Biochemist: The target is a bacterial HPr domain-containing protein: MTRPSTENDYAERMVEIRHEEGLHMRPAMQFVDCANNFESQISVQKDTQIVDAKSIMQVTMLAATRGTILKCTARGRDAREAVETLAKILEEGIPPDKGQEKSKEKGPKPP

The starting binder is a nanobody, numbered sequentially rather than by an antibody scheme: EVQLVESGGGVVQPGGSLRLSCVASRIILELSIIAWYRQTPGNQRDWLATILTTGIIVYADSVKGRFTVSRDNAKNTVYLQMNSLRPEDTALYYCRDMFGGYWGQGTLVTVSS

Computed backbone of the complex, before any changes:
């Protein structure tokens, strides 16, 4: 039983959602699934609403859209990793329309 | 049962390069978010990089420019290419499936002069 030397670690980061999909069903599911694999407590705040980043129902209730400023906060031994990973997901997007259509498509696959 | 298996570790001199592999069974890596980590002596775990389902890759600042991630869908494998290795890169390296939370067992990289 070892205690992590940074167990009281804390991290926060402000992020602006930059893509039109926002935190809708599919991006929200990916965000929450990722969040659930961190040990830290993780919260997302929109204005005065603070939700548990590990709850799909709470995250979708934020109804966060493009341009929304969110504060991602984490406390725990992997807090910095959690905040950096999750904020990048929010900021740069994981919608298929950005990463797929230019960089790797294409296999010629006519049915 | 999902299994992730890392390989490619070994002993290398400072300045050298190594390529690590993460191969999965019973999960399709292209459909998951895969992260690379390392654990140094002293029980520290460092996040290195994450490849999203879309193929977008996020790197930790500490390895940006030296480490690269790639994915081979036909072999169900994610790679970590490590260049310009230094003694401080000595660690147990492992991958993790961020949807199911499964960890690999790790592959040891030793960088010694």
């Amino acid at each position: 039983m070892t205690r992590p030397s940074t167990e009281n670690d804390y991290a926060e980061r402000m992020v602006e959602i930059r893509h039109e999909e926002g935190l809708h069903m599919r991006p929200a599911m990916q965000f929450v699934d990722c969040a659930n694999n961190f040990e830290s407590q993780i919260s997302v705040q929109k204005d005065t609403q603070i939700v548990d980043a590990k709850s799909i129902m709470q995250v979708t209730m934020l109804a966060a859209t493009r341009g929304t400023i969110l504060k991602c906060t984490a406390r725990g031994r992997d807090a910095r990793e959690a905040v950096e990973t999750l904020a990048k997901i929010l900021e740069e997007g994981i919608p298929p329309d950005k990463g797929q259509e230019k960089s790797k498509e294409k296999g010629p696959k006519p049915p | 049962e999902v299994q992730l298996v890392e390989s490619g570790g070994g002993v290398v001199q400072p300045g050298g390069s190594l390529r690590l592999s993460c191969v999965a069974s019973r999960i399709i890596l292209e459909l998951s978010i895969i992260a690379w980590y390392r654990q140094t002596p002293g029980n520290q775990r460092d996040w290195l990089a994450t490849i999203l389902t879309t193929g977008i890759i996020v790197y930790a600042d500490s390895v940006k420019g030296r480490f690269t991630v790639s994915r081979d869908n036909a072999k169900n494998t994610v790679y970590l290419q490590m260049n310009s290795l230094r003694p401080e890169d000595t660690a147990l390296y492992y991958c993790r499936d961020m949807f199911g939370g499964y960890w690999g067992q790790g592959t040891l990289v030793t960088v010694s002069s």

Where do they meet?

Structural biologist: On a largely helical surface of the target. The binder's CDR3 lies against target Asn37 and Phe38, its CDR2 against Lys88, and its framework Tyr37 and Trp47 against Glu81. Every structure and outcome here is a prediction, not a measurement.

Biochemist: Each round mutates the template, the best binder so far. What does p.Phe99Trp do in CDR3?

Structural biologist: It ranks worse. Phe99 hydrogen-bonds through its backbone to target Asn37, whereas the tryptophan variant cannot be placed reliably. The larger ring may not fit.

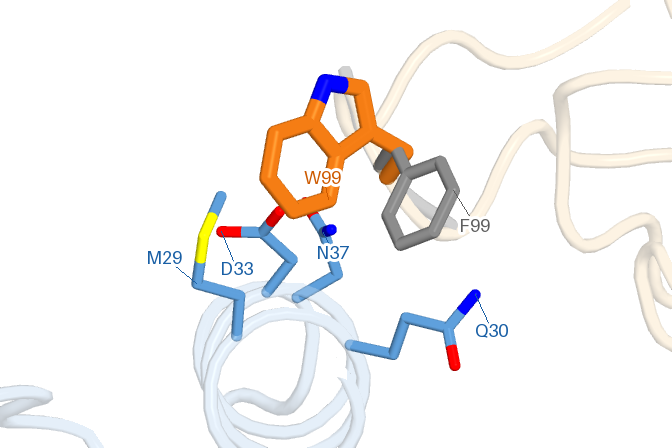
p.Phe99Trp overlaid on the earlier pose near target Gln30 and Asn37, with the old side chain gray, the new orange and target residues blue. Throughout, dashed lines are the polar contacts of just the one model drawn; some don't hold up in repeat predictions, and the text doesn't count them.

Biochemist: And next door, p.Gly100Arg?

Structural biologist: Computed binding goes up, making this the template. Glycine only grazes target Asn37; in a shifted pose, arginine also brushes target Glu101 and Glu105. Its positive charge may suit those acids, though the contacts are faint.

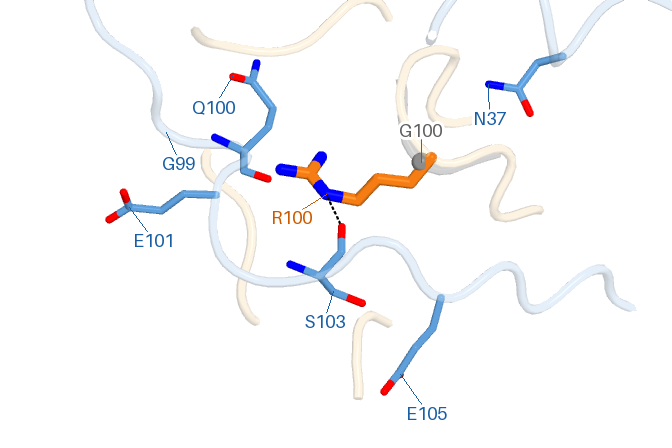
p.Gly100Arg near target Asn37, Glu101 and Glu105, with the old binder overlaid on the new pose.

Biochemist: What about p.Thr54Phe in CDR2?

Structural biologist: The ranking is essentially unchanged, so the template stays. The pose shifts, and threonine's light touch on target Glu92, Gly93 and Pro95 becomes ring packing that includes Ile94. More contact brings no evident gain.

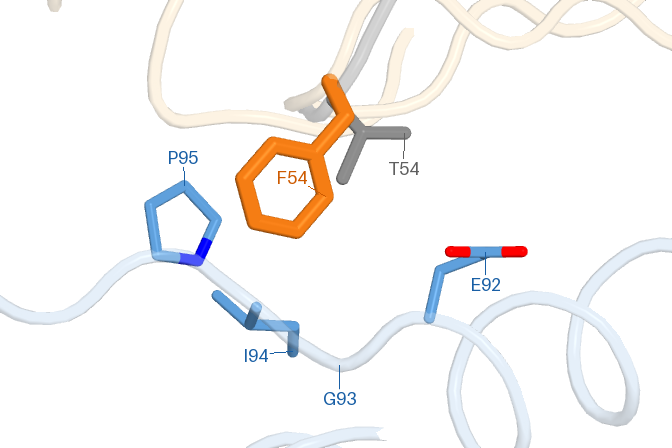
p.Thr54Phe beside target Glu92, Gly93, Ile94 and Pro95.

Biochemist: How does p.Met98Leu fare in CDR3?

Structural biologist: Computed binding holds level, and methionine stays. Both hydrophobic residues rest against target Phe38 and make a backbone hydrogen bond to Asn37.

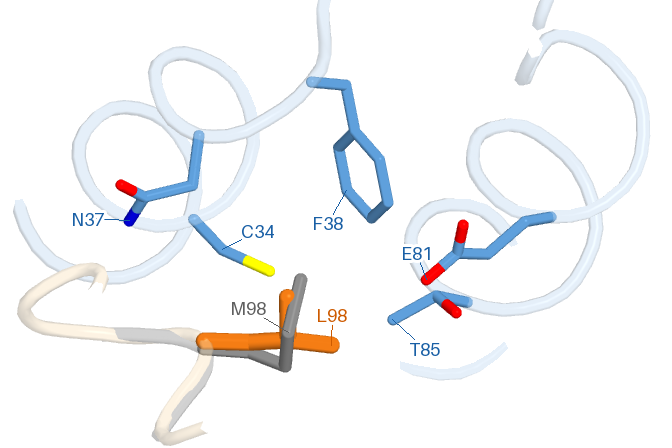
p.Met98Leu beside target Asn37 and Phe38.

Biochemist: And p.Arg100Asn?

Structural biologist: The modelled interaction gets weaker. Arginine's glancing contacts with target Asn37, Glu101 and Glu105 give way to an uncertain pose. Asparagine, like glycine, lacks the reach and charge that presumably help here.

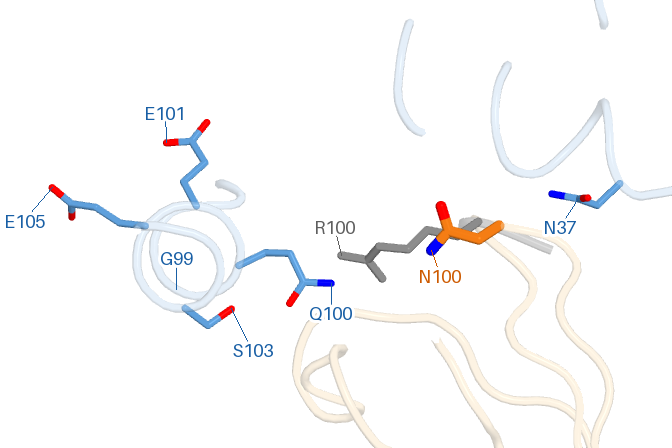
p.Arg100Asn near target Asn37, Glu101 and Glu105.

Biochemist: What happens with p.Gly101Glu, also in CDR3?

Structural biologist: It ranks far worse. Glycine just skims target Asn37, and with glutamate no dependable pose emerges. The loop may need glycine's flexibility, or the acid may repel target Glu105.

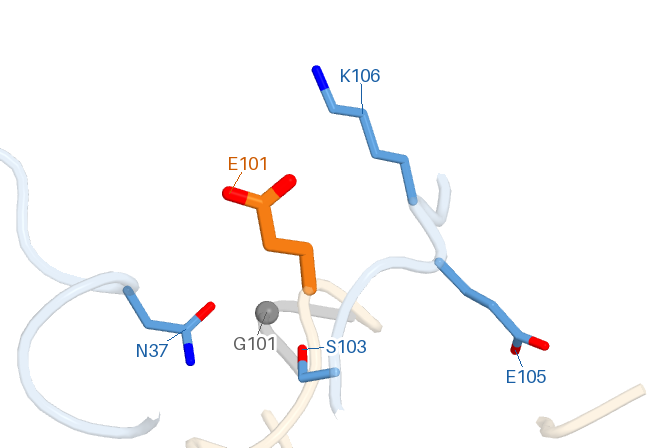
p.Gly101Glu near target Asn37, Glu105 and Lys106.

Biochemist: And p.Phe99His together with p.Tyr102His?

Structural biologist: The pair is computed to be strongly unfavorable. In the template's CDR3, Phe99 lies against target Gln30, Cys34 and Ile94, and Tyr102 against Lys106 and Gly107. With smaller, polar histidine rings, the placement becomes unreliable, but neither mutation can be blamed individually.

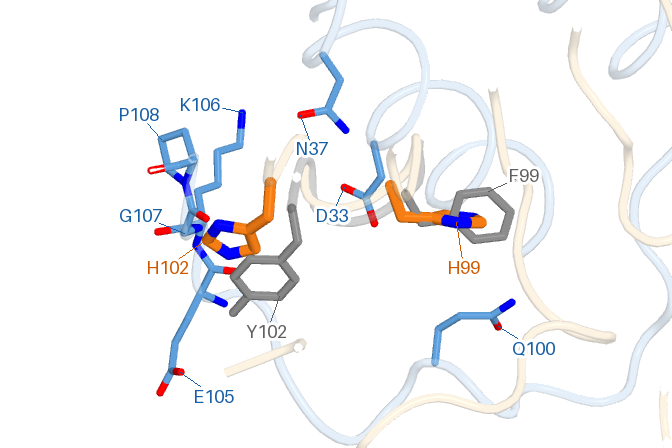
p.Phe99His and p.Tyr102His overlaid on the earlier pose near target Asn37, Lys106 and Gly107.

Biochemist: Back in CDR2, what does p.Thr53Tyr do?

Structural biologist: The modelled interaction gets stronger, and this becomes the template. Threonine hardly reaches target Ile94 and Pro95; tyrosine covers both, plus Gly93, whose backbone it hydrogen-bonds. An aromatic ring plausibly suits this nonpolar patch. The pose also shifts: binder Asp46 forms a salt bridge with target Arg77, Thr54 settles against Glu92, and Phe99 leaves Ile94.

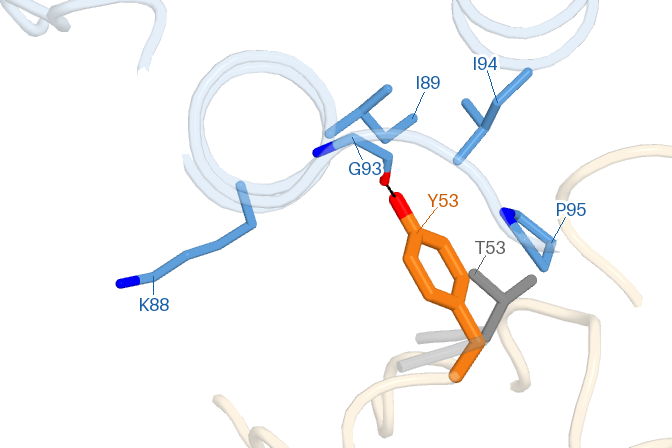
p.Thr53Tyr beside target Gly93, Ile94 and Pro95.

Biochemist: And p.Ile56Thr in the same loop?

Structural biologist: It ranks better and is carried forward. Isoleucine simply leans on target Lys88 and Glu92. Threonine keeps the Lys88 contact and hydrogen-bonds to Glu92, as binder Thr54 now does too. A hydroxyl seems a better partner for that carboxylate than a hydrocarbon.

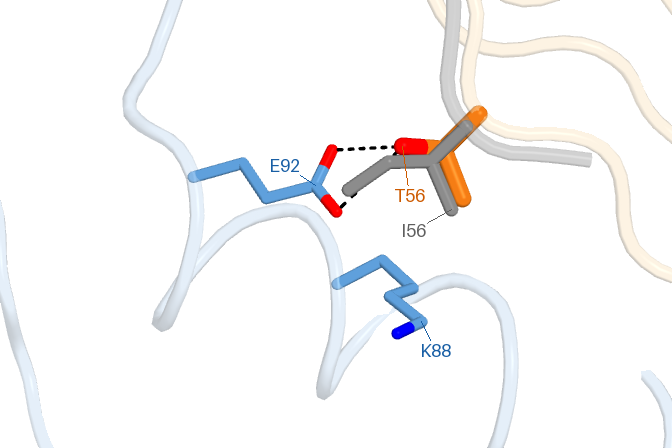
p.Ile56Thr beside target Lys88 and Glu92.

Biochemist: What does p.Thr54Phe do on this template?

Structural biologist: Computed binding hardly moves, so threonine stays. Phenylalanine gives up the hydrogen bond to target Glu92 but extends the packing to Ile94 and Pro95. As the pose shifts, binder Tyr53 trades target Gly93 for a hydrogen bond to Gln30, and Phe99 loses Pro95. Gains and losses may cancel.

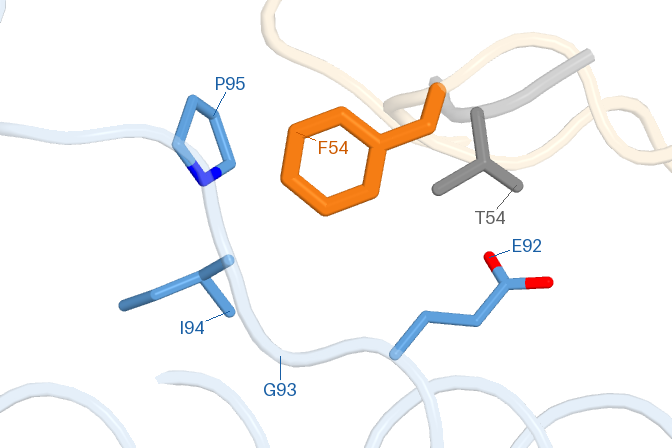
p.Thr54Phe with target Glu92, Ile94 and Pro95.

Biochemist: And p.Thr54Phe combined with p.Phe99Val?

Structural biologist: Together they are computed to be favorable, and both enter the template. Phe54 spans target Glu92 through Pro95, and Tyr53 again switches from Gly93 to Gln30. Val99 keeps the backbone bond to target Asn37 but drops phenylalanine's packing on Gln30, Cys34, Pro95 and Gln100. Since p.Thr54Phe alone is neutral, valine appears to make the difference, at least alongside Phe54. The contacts don't show why.

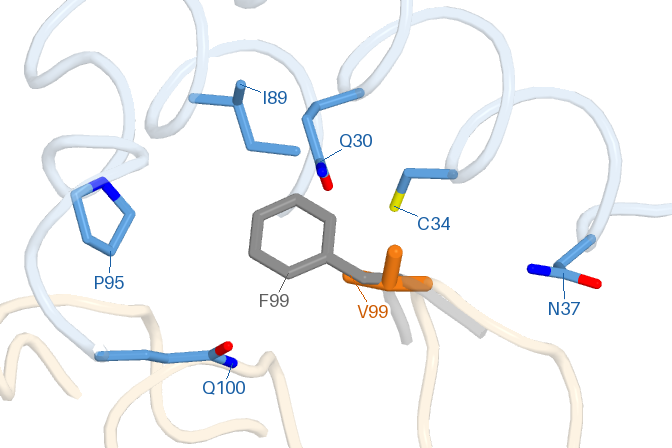
p.Phe99Val near target Gln30, Cys34, Asn37 and Pro95.

Biochemist: How about p.Tyr53Val?

Structural biologist: Computed binding goes down sharply. Tyrosine hydrogen-bonds to target Gln30 and covers Ile94 and Pro95, while valine, in a shifted pose, retains only Pro95. It is probably too short, and it has no hydroxyl.

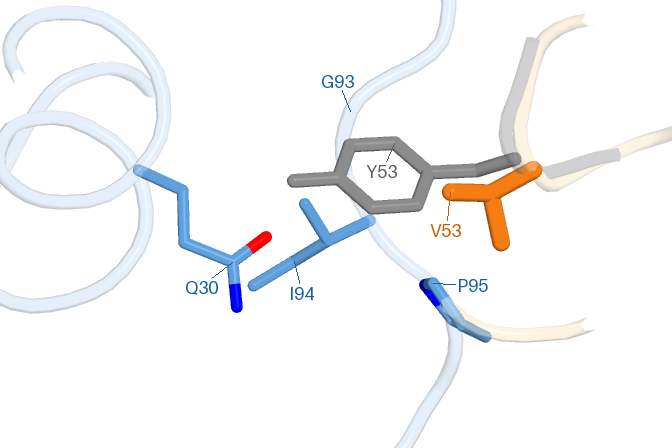
p.Tyr53Val near target Gln30, Ile94 and Pro95.

Biochemist: And p.Met98Leu in this background?

Structural biologist: It ranks about the same, leaving the template unchanged. Leucine again preserves the contacts with target Asn37 and Phe38. Elsewhere, binder Val58 gains packing against target Lys88, while Gln44 loses its packing against Arg77.

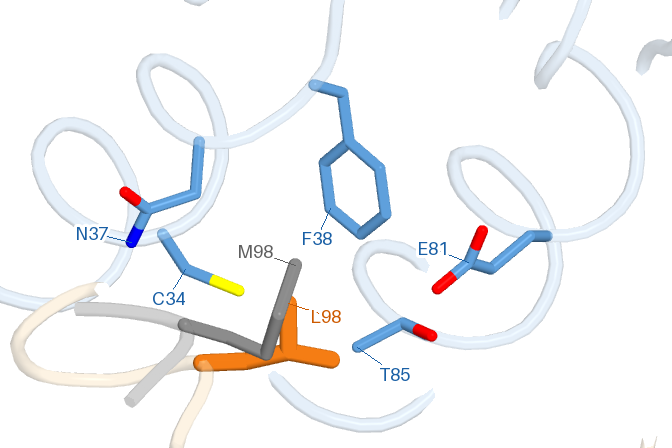
p.Met98Leu with target Cys34, Asn37 and Phe38.

Biochemist: What comes of p.Arg96Tyr in CDR3?

Structural biologist: The modelled interaction gets much weaker. Arginine hydrogen-bonds to the backbone of target Asn37, and the tyrosine variant has no trustworthy pose. A rigid ring presumably cannot reproduce that long, flexible donor's geometry.

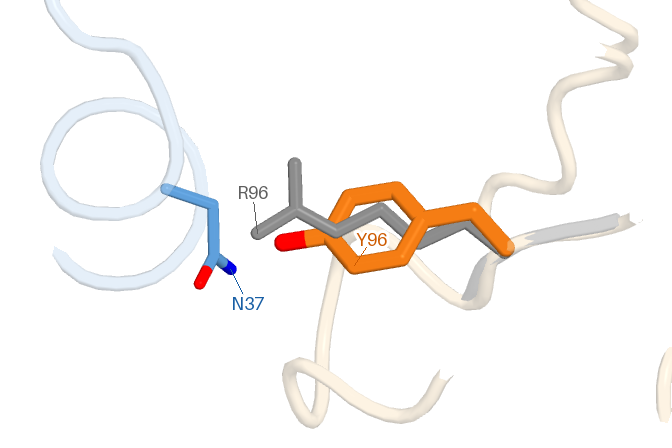
p.Arg96Tyr overlaid on the earlier pose beside target Asn37.

Biochemist: And p.Ile33Phe in CDR1?

Structural biologist: That is computed to be highly unfavorable. Isoleucine nestles against target Thr85 and Ile89; with phenylalanine, the binder's position is uncertain. The space on that helix may be too tight for a ring.

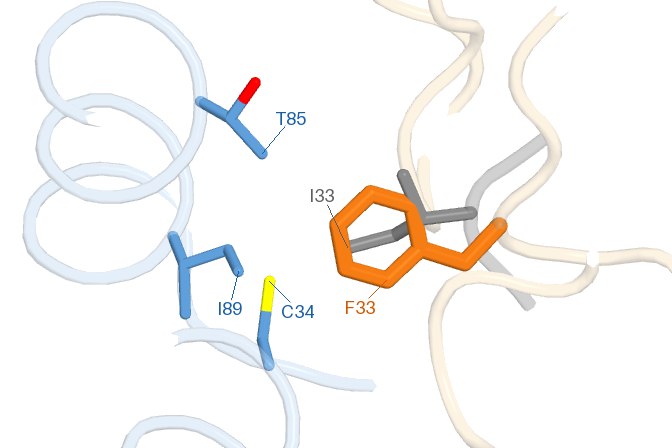
p.Ile33Phe beside target Cys34, Thr85 and Ile89.

Biochemist: What about p.Tyr53Arg?

Structural biologist: It ranks much worse. Tyrosine's contacts with target Gln30, Ile94 and Pro95 give way to no credible pose. Arginine has length, but its charge probably suits the nonpolar patch poorly.

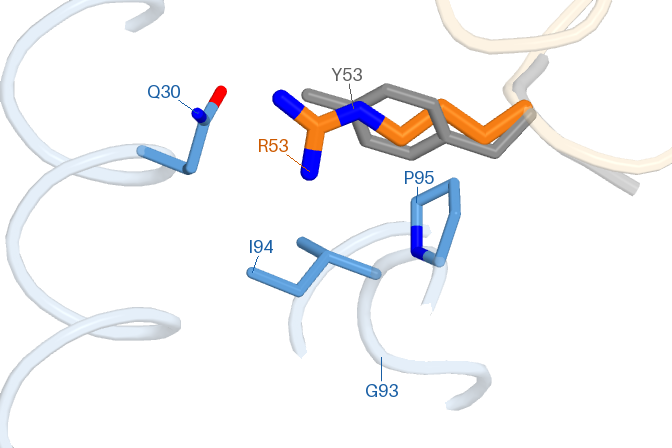
p.Tyr53Arg overlaid on the earlier pose near target Gln30, Ile94 and Pro95.

Biochemist: And p.Tyr53Ala?

Structural biologist: Computed binding goes down. Alanine keeps target Pro95 but loses Gln30 and Ile94, and binder Val99 loses its backbone bond to Asn37. That again suggests the tyrosine matters, although the contacts don't explain why alanine costs less than valine.

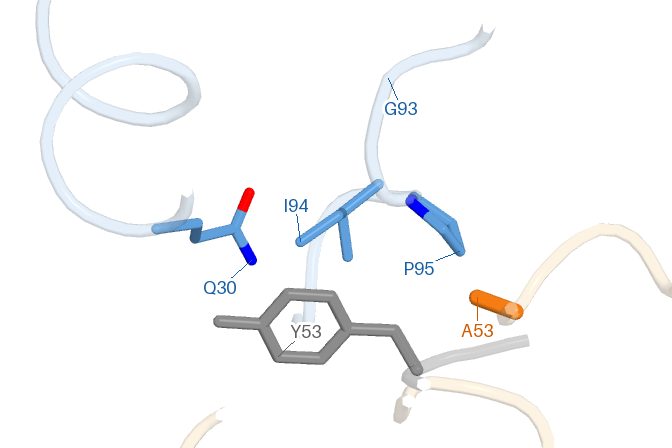
p.Tyr53Ala near target Gln30, Ile94 and Pro95.

Biochemist: Which design is best overall?

Structural biologist: The one carrying p.Thr53Tyr, p.Thr54Phe, p.Ile56Thr, p.Phe99Val and p.Gly100Arg, which ranks far better than the start and has a confidently predicted interface: EVQLVESGGGVVQPGGSLRLSCVASRIILELSIIAWYRQTPGNQRDWLATILYFGTIVYADSVKGRFTVSRDNAKNTVYLQMNSLRPEDTALYYCRDMVRGYWGQGTLVTVSS

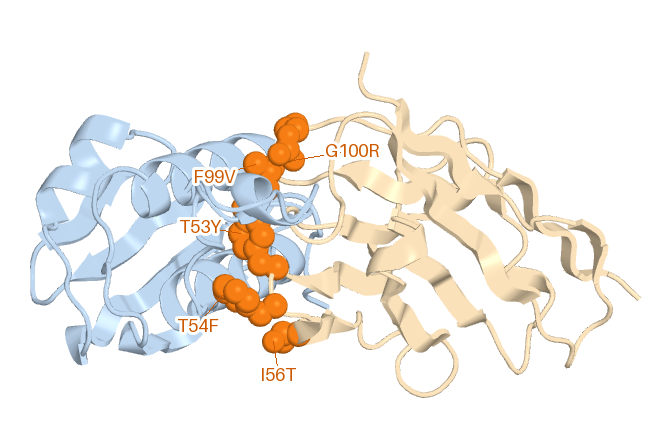
The whole final complex, with the target pale blue, the binder pale orange and side chains that differ from the start as orange spheres.

Biochemist: So what does this target want from a binder?

Structural biologist: In CDR2, the predictions favor tyrosine at 53, covering target Ile94 and Pro95 while hydrogen-bonding to Gln30, and threonine at 56 to partner Glu92. Position 54 accepts threonine or phenylalanine. In CDR1, they favor compact, hydrophobic Ile33 against target Thr85 and Ile89.

CDR3 holds target Asn37 through Arg96 and the backbones of 98 and 99. The predictions favor methionine or leucine at 98, valine at 99 when paired with Phe54, arginine at 100 and glycine at 101. Binder framework residues Tyr37 and Trp47 meet target Glu81, and Gln44 and Arg45 meet Arg77, though no round tests them.

They disfavor valine, alanine or arginine at binder position 53, phenylalanine at 33, tyrosine at 96, tryptophan at 99, asparagine at 100, glutamate at 101, and histidines together at 99 and 102.